# Nanobody variants against a calcineurin-like phosphoesterase

The target was a calcineurin-like phosphoesterase from the Terrabacteria group, possibly a single domain of it.

Target sequence: MIKILFIGDVVGRLGRETLAHFVPLLQAEHEFDLIIANGENTTHGRGLSKKHYNELTQLGVDVITLGNHFDDRPELQTYIEEVRNLVRPLNLIDNYPGEGSIVFTTKKGIKIRITNILGQAFMKEIITSPYANLKMLNTKSEKMIHIVDYHAEATAEKMTIAWEFDGEVSAVLGTHTHVQTRDARILPNGTAYISDVGMTGSYNGIIGADRERVIERTWFDKKVPFTYRDKDTEAQFSAVILEINKDTFKTEKITPLYYLWRKDE

Starting nanobody, numbered sequentially along the chain: EVQLVESGGGVVQPGGSLRLSCAASGFTIGSRLMYWYRQAAGIERELIASIYGPDITNYVDSVKGRFTISRDNSENTMYLQMNSLRAEDTGLYYCATNVNVRGLAQKVWGQGTLVTVSS

In silico complex, binder last:
């Protein structure tokens, strides 16, 4: 059995501090073969700076996936070529540097593919077909354990991908909406699914952002930026544990984790 | 080059105390996640404590309440204060941190410092 921890959207400093608290304890308890985190909100809520990429790695994250904010930090374009464990969206229109799908080899010698895909419904980004890209990838690639971070807004779209690729990938894990869903399951042909893993970051924010700024922009037509910092001391940790048969590549168990943590206690 | 050097190990009687040091060179420890591990004879290394920044600490149950991890950024050094030592605490103590080597997370270890708890 291969055991994988997938951590949902890490948001800002409090998100990184929450990983520092939970990851050592969870690793000691579970002895994960691979720790994945969606890092696309790590730097002040939008994107992933090289500094914070290094910090996630230092926190024990083995592979980092991204999302629709992947290019919000221009430096990614350069440093992504210097690293081998960072996965940006596969289905981009242009020739963005780096890879949309990588293969990680565990200490036991087991190969695991990790793919990041952007959804299309209710998303602003111009992308190529999520379905066509995943289909092409699966057709051209050696069969192995395959984890898909499906970064998307629309729940129905996420479900169409999970059902269409049931038995062809090990997991389709939704990200982006920042709210963990209660629909974790194993599909009939062995693919794990959850509509959204959730976010790791501020518990008292609005999807991880400071409440006042979100309210001002939404209801008072203020042109203020979202902020993702200050004195918040209450955090949430959102993740899933996958237990996957290394011989069949099918997921046998998906366990959602949702923990609250008070930083100063 | 990144290096970690442990010191402060020794022989102590049950109920005694030791303070271990982990001096870092080639990088600044800052707020970095750092670890203490121990290895008894014939057993794999086990995590016993970790620290992130000045105040986010974790301990395994076997040392909780007896050991305290800390850091001093002005000396670029992490510490492990070990109180109420028991025979089962005997082992080689390592500090560690994660670094990025060509895009892969790798754990960097010190050489270890020996702690022997015996009457």
């Amino acid at each position: 059995m291969i055991k994988i921890l997938f951590i949902g959207d890490v948001v800002g400093r409090l998100g990184r501090e929450t990983l520092a608290h939970f990851v050592p304890l969870l690793q000691a308890e579970h002895e994960f073969d691979l720790i994945i985190a969606n890092g696309e909100n790590t730097t002040h809520g939008r994107g992933l700076s090289k500094k914070h990429y290094n910090e996630l790695t230092q926190l024990g994250v083995d592979v980092i996936t991204l999302g629709n904010h992947f290019d919000d930090r221009p430096e990614l374009q350069t440093y992504i070529e210097e690293v081998r464990n960072l996965v940006r969206p596969l289905n981009l229109i242009d020739n963005y540097p780096g890879e949309g799908s990588i293969v990680f080899t565990t200490k036991k010698g087991i190969k695991i593919r990790i793919t990041n895909i952007l959804g299309q419904a209710f998303m602003k980004e111009i992308i190529t077909s999520p379905y066509a890209n995943l289909k092409m990838l699966n057709t051209k690639s050696e069969k192995m354990i395959h984890i898909v971070d499906y970064h998307a807004e629309a729940t129905a779209e996420k479900m169409t991908i999970a059902w269409e690729f049931d038995g062809e990938v090990s997991a389709v894990l939704g990200t982006h909406t920042h709210v963990q869903t209660r629909d974790a399951r194993i599909l009939p042909n062995g693919t794990a699914y959850i509509s959204d893993v959730g976010m790791t970051g501020s518990y008292n924010g609005i999807i991880g952002a400071d409440r006042e700024r979100v309210i001002e922009r939404t209801w008072f037509d203020k042109k203020v930026p979202f902020t993702y910092r200050d004195k918040d001391t209450e955090a949430q940790f959102s993740a899933v544990i996958l237990e996957i048969n290394k011989d069949t590549f099918k997921t046998e168990k998906i366990t959602p984790l949702y923990y609250l943590w008070r930083k100063d206690e | 080059e990144v290096q970690l050097v442990e010191s402060g190990g020794g022989v102590v009687q049950p109920g005694g105390s030791l303070r271990l040091s982990c001096a870092a060179s080639g990088f600044t420890i800052g707020s970095r996640l750092m670890y203490w591990y121990r290895q008894a004879a014939g057993i794999e290394r086990e995590l016993i404590a970790s620290i992130y920044g000045p105040d986010i600490t974790n301990y395994v149950d076997s040392v909780k309440g007896r050991f305290t991890i800390s850091r001093d950024n002005s000396e670029n050094t992490m510490y492990l204060q070990m109180n109420s030592l028991r025979a089962e605490d005997t082992g080689l103590y390592y500090c560690a941190t994660n670094v990025n080597v060509r895009g892969l997370a790798q754990k960097v270890w010190g050489q270890g410092t020996l702690v022997t708890v015996s009457s």

All structures and outcomes described here were predicted by computation, and none was measured experimentally.

## Round 1: Ile56Phe

Binder Ile56, in CDR2, lay against the target's helical residues Glu17, Ala20 and His21 and against Trp261 on a strand. Changing it to phenylalanine was predicted to be strongly deleterious relative to the start. The variant had no reliable placement on the target, so its contacts could not be read. A rigid ring may have fitted poorly where a compact, branched chain had sat.

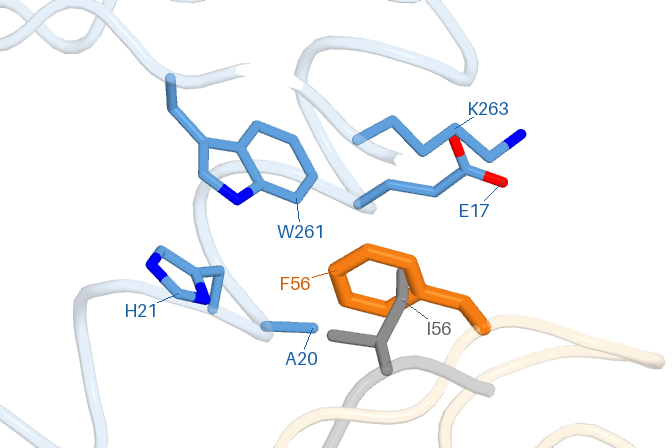
Ile56Phe, with the old side chain in gray, the new one in orange, and target Glu17, Ala20, His21, Trp261 and Lys263 in blue. These views use one predicted model apiece and draw its polar contacts as dashes; the description keeps to bonds found in a majority of the models.

## Round 2: Ile56Met

Methionine, nonpolar but longer and unbranched, replaced the same isoleucine between the target helix and Trp261. Computed binding went down from the start, though less than with phenylalanine. The binding geometry was again uncertain, and the result suggested that hydrophobicity alone was not enough here.

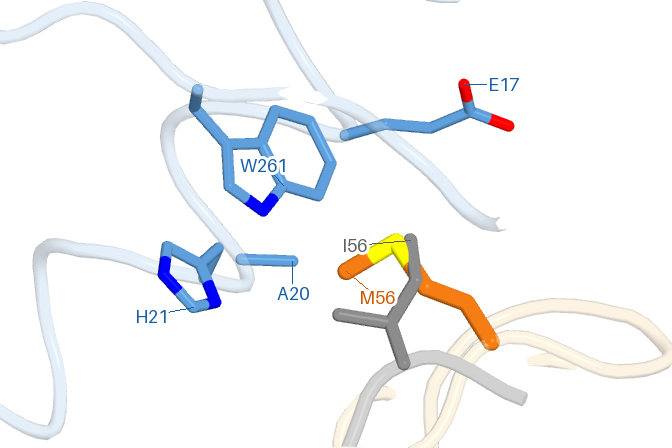
Ile56Met beside target Glu17, Ala20, His21 and Trp261.

## Round 3: Ile56Thr

Threonine kept the branching of binder Ile56 but offered a shorter, more polar side chain to target Glu17, Ala20, His21 and Trp261. The calculation strongly disfavored it and gave no dependable complex. Trading carbon surface for a hydroxyl probably left the site underfilled and made the residue costlier to bury.

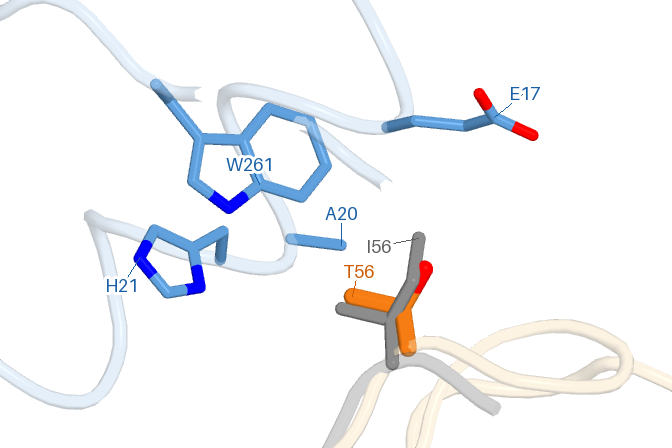
Ile56Thr with target Glu17, Ala20, His21 and Trp261.

## Round 4: Ile56Arg

Arginine introduced a positive charge at binder position 56, where isoleucine's target neighbors included the acidic Glu17. Predicted affinity was lower, and the start remained the running best. The pose was too uncertain to show whether a salt bridge formed. Like methionine, arginine can bend, which may be why it cost less than a rigid ring.

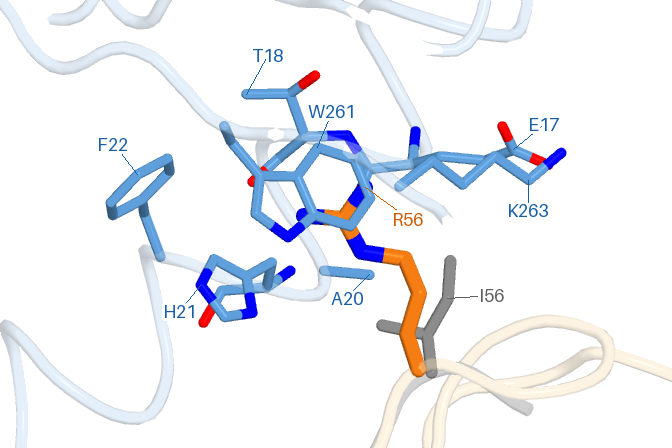
Ile56Arg laid onto the earlier design's pose, with target residues including Glu17, Ala20, His21 and Trp261.

## Round 5: Thr57Ile

Binder Thr57, the next residue in CDR2, had no consistent contact with the target. Its replacement by isoleucine was predicted to be beneficial, and the variant became the running best.

Ile57 made no lasting contact either. Elsewhere, binder Arg102 came near target Arg84, a pairing of like charges that did not explain the gain. Isoleucine favors an extended backbone and may have steadied the segment carrying binder Ile56 and Asn58.

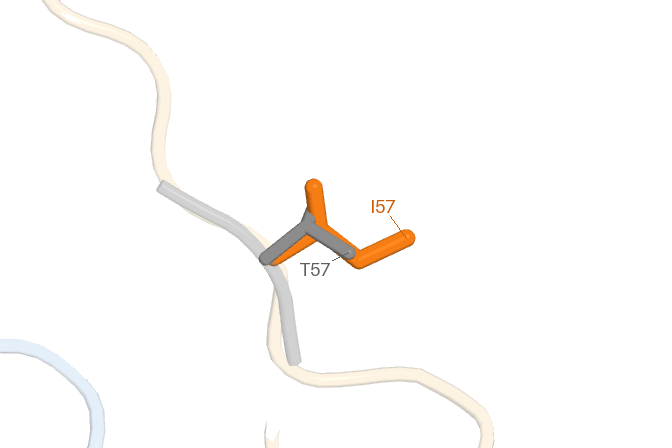
Thr57Ile, with no target residue near enough to be drawn.

## Round 6: Asn58His

Binder Asn58 in CDR2 hydrogen-bonded to the backbone of target Ala20 and His21 and to the His21 side chain, while resting against His21 and Leu25. With histidine in its place, computed binding went down sharply from the running best.

No trustworthy pose emerged. Asparagine's small amide can donate and accept hydrogen bonds at once, and a bulkier ring probably could not reproduce that geometry against a helix backbone with little freedom to adjust.

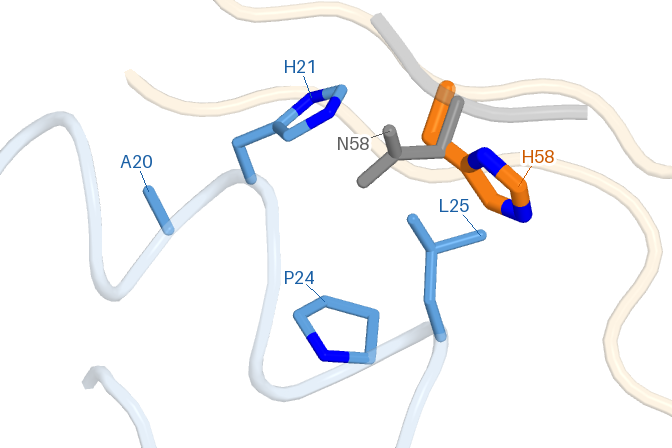
Asn58His next to target Ala20, His21, Pro24 and Leu25.

## Round 7: Ser31Asp

Aspartate added a negative charge in CDR1, where binder Ser31 had no regular partner on the target. Predicted affinity was higher, so the edit joined Thr57Ile in the running best.

Asp31 found no steady partner of its own, but binder Asp55 gained a salt bridge with target Lys263. The benefit was presumably indirect, perhaps through loop positioning or the binder's overall charge.

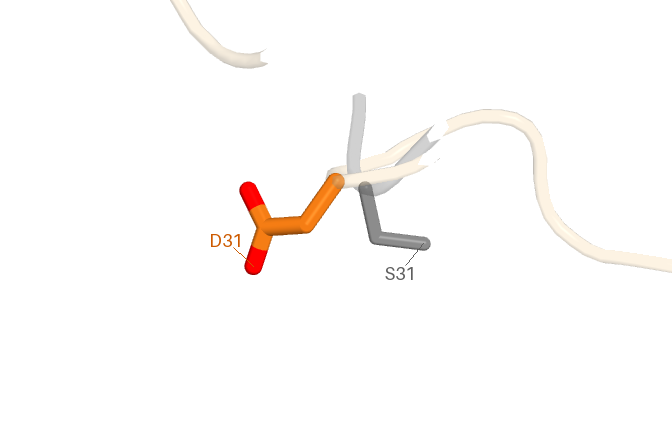
Ser31Asp, with no target residue within drawing distance.

## Round 8: Ser50Ala

Binder Ser50 in CDR2 only grazed target Pro24, and alanine removed its hydroxyl. This was predicted to be very harmful, and the running best kept serine.

Ala50 did settle against Pro24, so the contacts did not account for the loss. The hydroxyl may have supported the shape of CDR2 through hydrogen bonding within the nanobody.

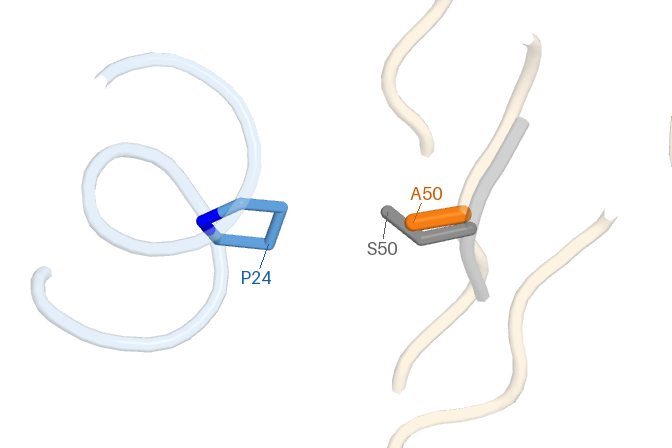
Ser50Ala beside target Pro24.

## Round 9: Tyr52Glu

Binder Tyr52 in CDR2 touched target Glu17, Ala20, Glu55 and Leu59 and hydrogen-bonded to Glu55. Glutamate at this position was heavily disfavored by the calculation compared with the running best.

The variant could not be placed with confidence. It likely suffered from losing the ring that covered Ala20 and Leu59, and from bringing a negative charge close to the target's glutamates.

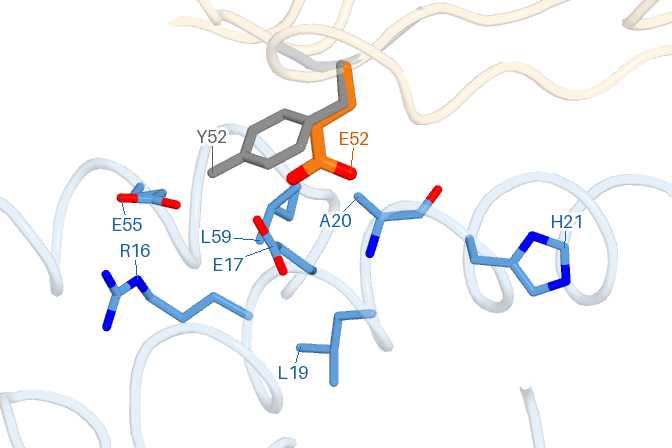
Tyr52Glu superimposed on the earlier design's pose, with target residues including Glu17, Ala20, Glu55 and Leu59.

## Round 10: Ala105Val

Binder Ala105 in CDR3, which leaned on target Thr57, was enlarged to valine. Computed binding went up, and the running best now carried Ser31Asp + Thr57Ile + Ala105Val.

Val105 kept the contact with target Thr57. Binder Asn100 gained a hydrogen bond to that threonine, and binder Arg102 formed a backbone-to-backbone hydrogen bond with target Arg84. Outside CDR3, binder Ser50 closed onto target Pro24, while the salt bridge from binder Asp55 to target Lys263 disappeared. The larger, branched side chain may have seated CDR3 more firmly.

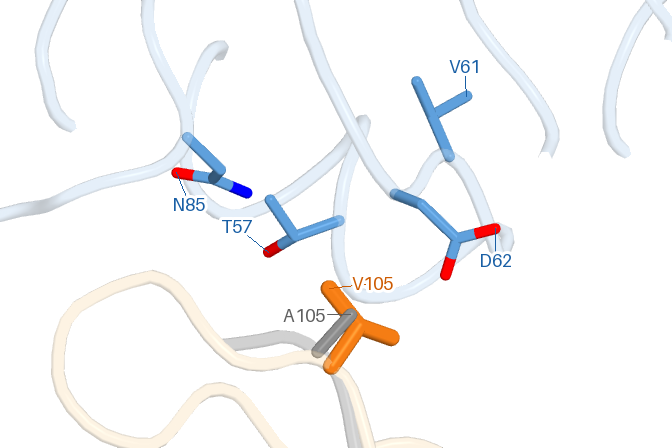
Ala105Val with target Thr57, Val61, Asp62 and Asn85.

## Round 11: Gly103Lys

Binder Gly103 in CDR3 used its backbone to hydrogen-bond with target Asn85. When it became lysine, predicted affinity was far lower than for the running best.

Lys103 lay against target Arg84, and the bond to Asn85 was gone. The hydrogen bonds from binder Asn100 to target Thr57 and from binder Arg102 to target Arg84 were also lost. The loop probably relied on glycine's small size or backbone freedom, and a positive charge beside Arg84 may have added to the penalty.

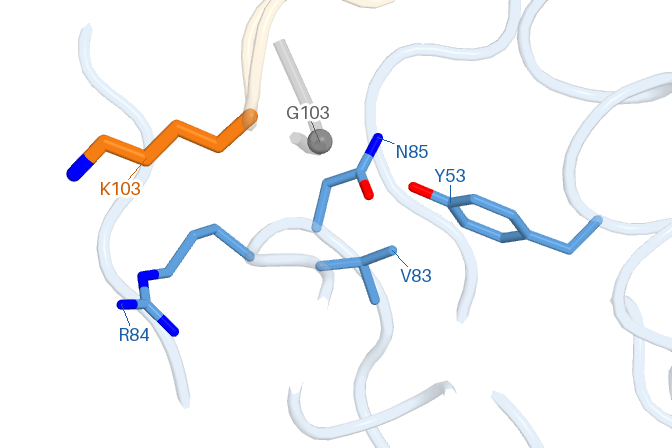
Gly103Lys near target Tyr53, Val83, Arg84 and Asn85.

## Round 12: Tyr52Lys

In the running best, binder Tyr52 covered target Ala20 and Leu59 and hydrogen-bonded to Glu55. Lysine brought a charge complementary to that glutamate. The edit was predicted to be severely deleterious and left the binding mode unresolved. Since both charge signs had fared badly, the likelier common cause was loss of the ring or burial of a charge against nonpolar residues.

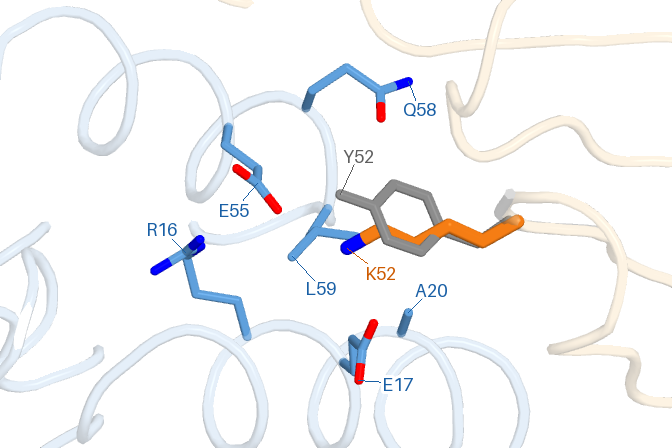
Tyr52Lys laid onto the earlier design's pose, with target residues including Glu17, Ala20, Glu55 and Leu59.

## Round 13: Tyr52His

Histidine put a smaller aromatic ring where binder Tyr52 met target Ala20, Glu55 and Leu59. It was predicted to be roughly neutral, and the running best retained tyrosine.

His52 preserved the contacts with Ala20 and Leu59 without the hydrogen bond to Glu55. This suggested that ring packing mattered more than that bond, although the salt bridge from binder Asp55 to target Lys263 returned and may have offset a loss.

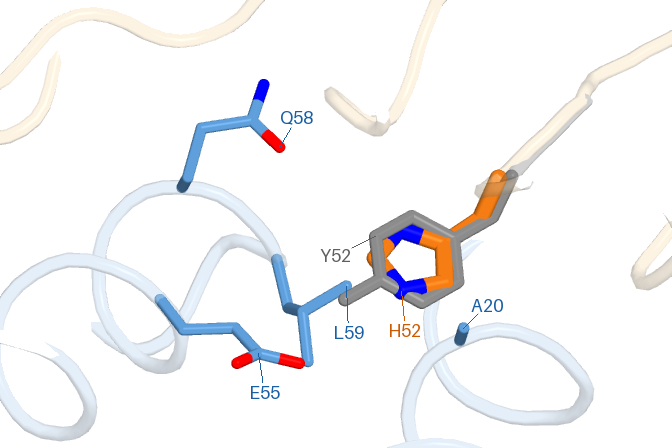
Tyr52His with target Ala20, Glu55, Gln58 and Leu59.

## Round 14: Ile56Trp

Tryptophan greatly enlarged binder Ile56, which still touched target Glu17, Ala20, His21 and Trp261. Computed binding went down steeply, leaving the running best unchanged.

Trp56 reached the same target residues, but other contacts shifted. Binder Leu33 gained target Ala20 while losing Pro24 and its backbone hydrogen bond to Gln58. Binder Tyr52 picked up target Glu17, and binder framework residue Leu47 lost target Ala28. The bulky ring seemed to fit only by displacing the rest of the binder.

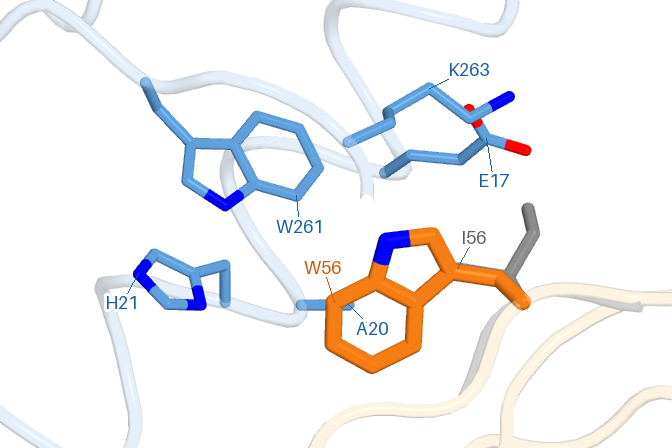
Ile56Trp, with the old binder laid onto the new pose, beside target Glu17, Ala20, His21, Trp261 and Lys263.

## The resulting design

The best design overall was Ser31Asp + Thr57Ile + Ala105Val. Its predicted affinity was far higher than that of the start, and its interface was modelled with confidence.

Final sequence: EVQLVESGGGVVQPGGSLRLSCAASGFTIGDRLMYWYRQAAGIERELIASIYGPDIINYVDSVKGRFTISRDNSENTMYLQMNSLRAEDTGLYYCATNVNVRGLVQKVWGQGTLVTVSS

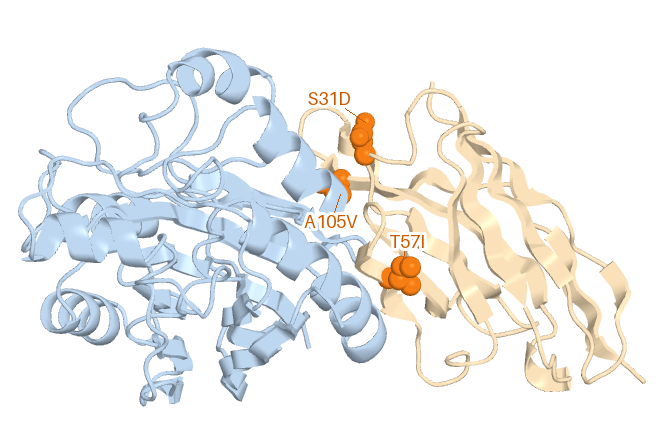
The whole final complex, with the target in pale blue, the binder in pale orange and the side chains that differ from the start as orange spheres.

## What the predictions favored

CDR2 carried much of the modelled interface. Binder position 56 favored isoleucine's compact, branched, nonpolar shape against target Glu17, Ala20, His21 and Trp261. Position 58 favored asparagine's amide for bonding to the helix backbone. Position 52 favored a ring, tyrosine or histidine, over target Ala20 and Leu59, and position 50 favored serine over alanine.

In CDR3, the calculation preferred valine to alanine at 105, against target Thr57, and glycine to lysine at 103, beside target Arg84 and Asn85. Binder Asn100 bonded to target Tyr53 and Thr57. Binder Arg32, Leu33, Thr97 and Asn98 surrounded target Gln58, and binder Leu33, Tyr35 and Leu47 covered target Pro24, but the preferences of these unedited positions remained untested. Binder Asp31 and Ile57 were favored without steady target contacts, so residues next to the interface also mattered.

The predictions argued against aromatic, longer or polar replacements at binder position 56, either charge at 52, histidine at 58, lysine at 103 and removal of the Ser50 hydroxyl. They favored keeping the close fit of CDR2 and the backbone hydrogen bonds of CDR3 while making modest edits around them.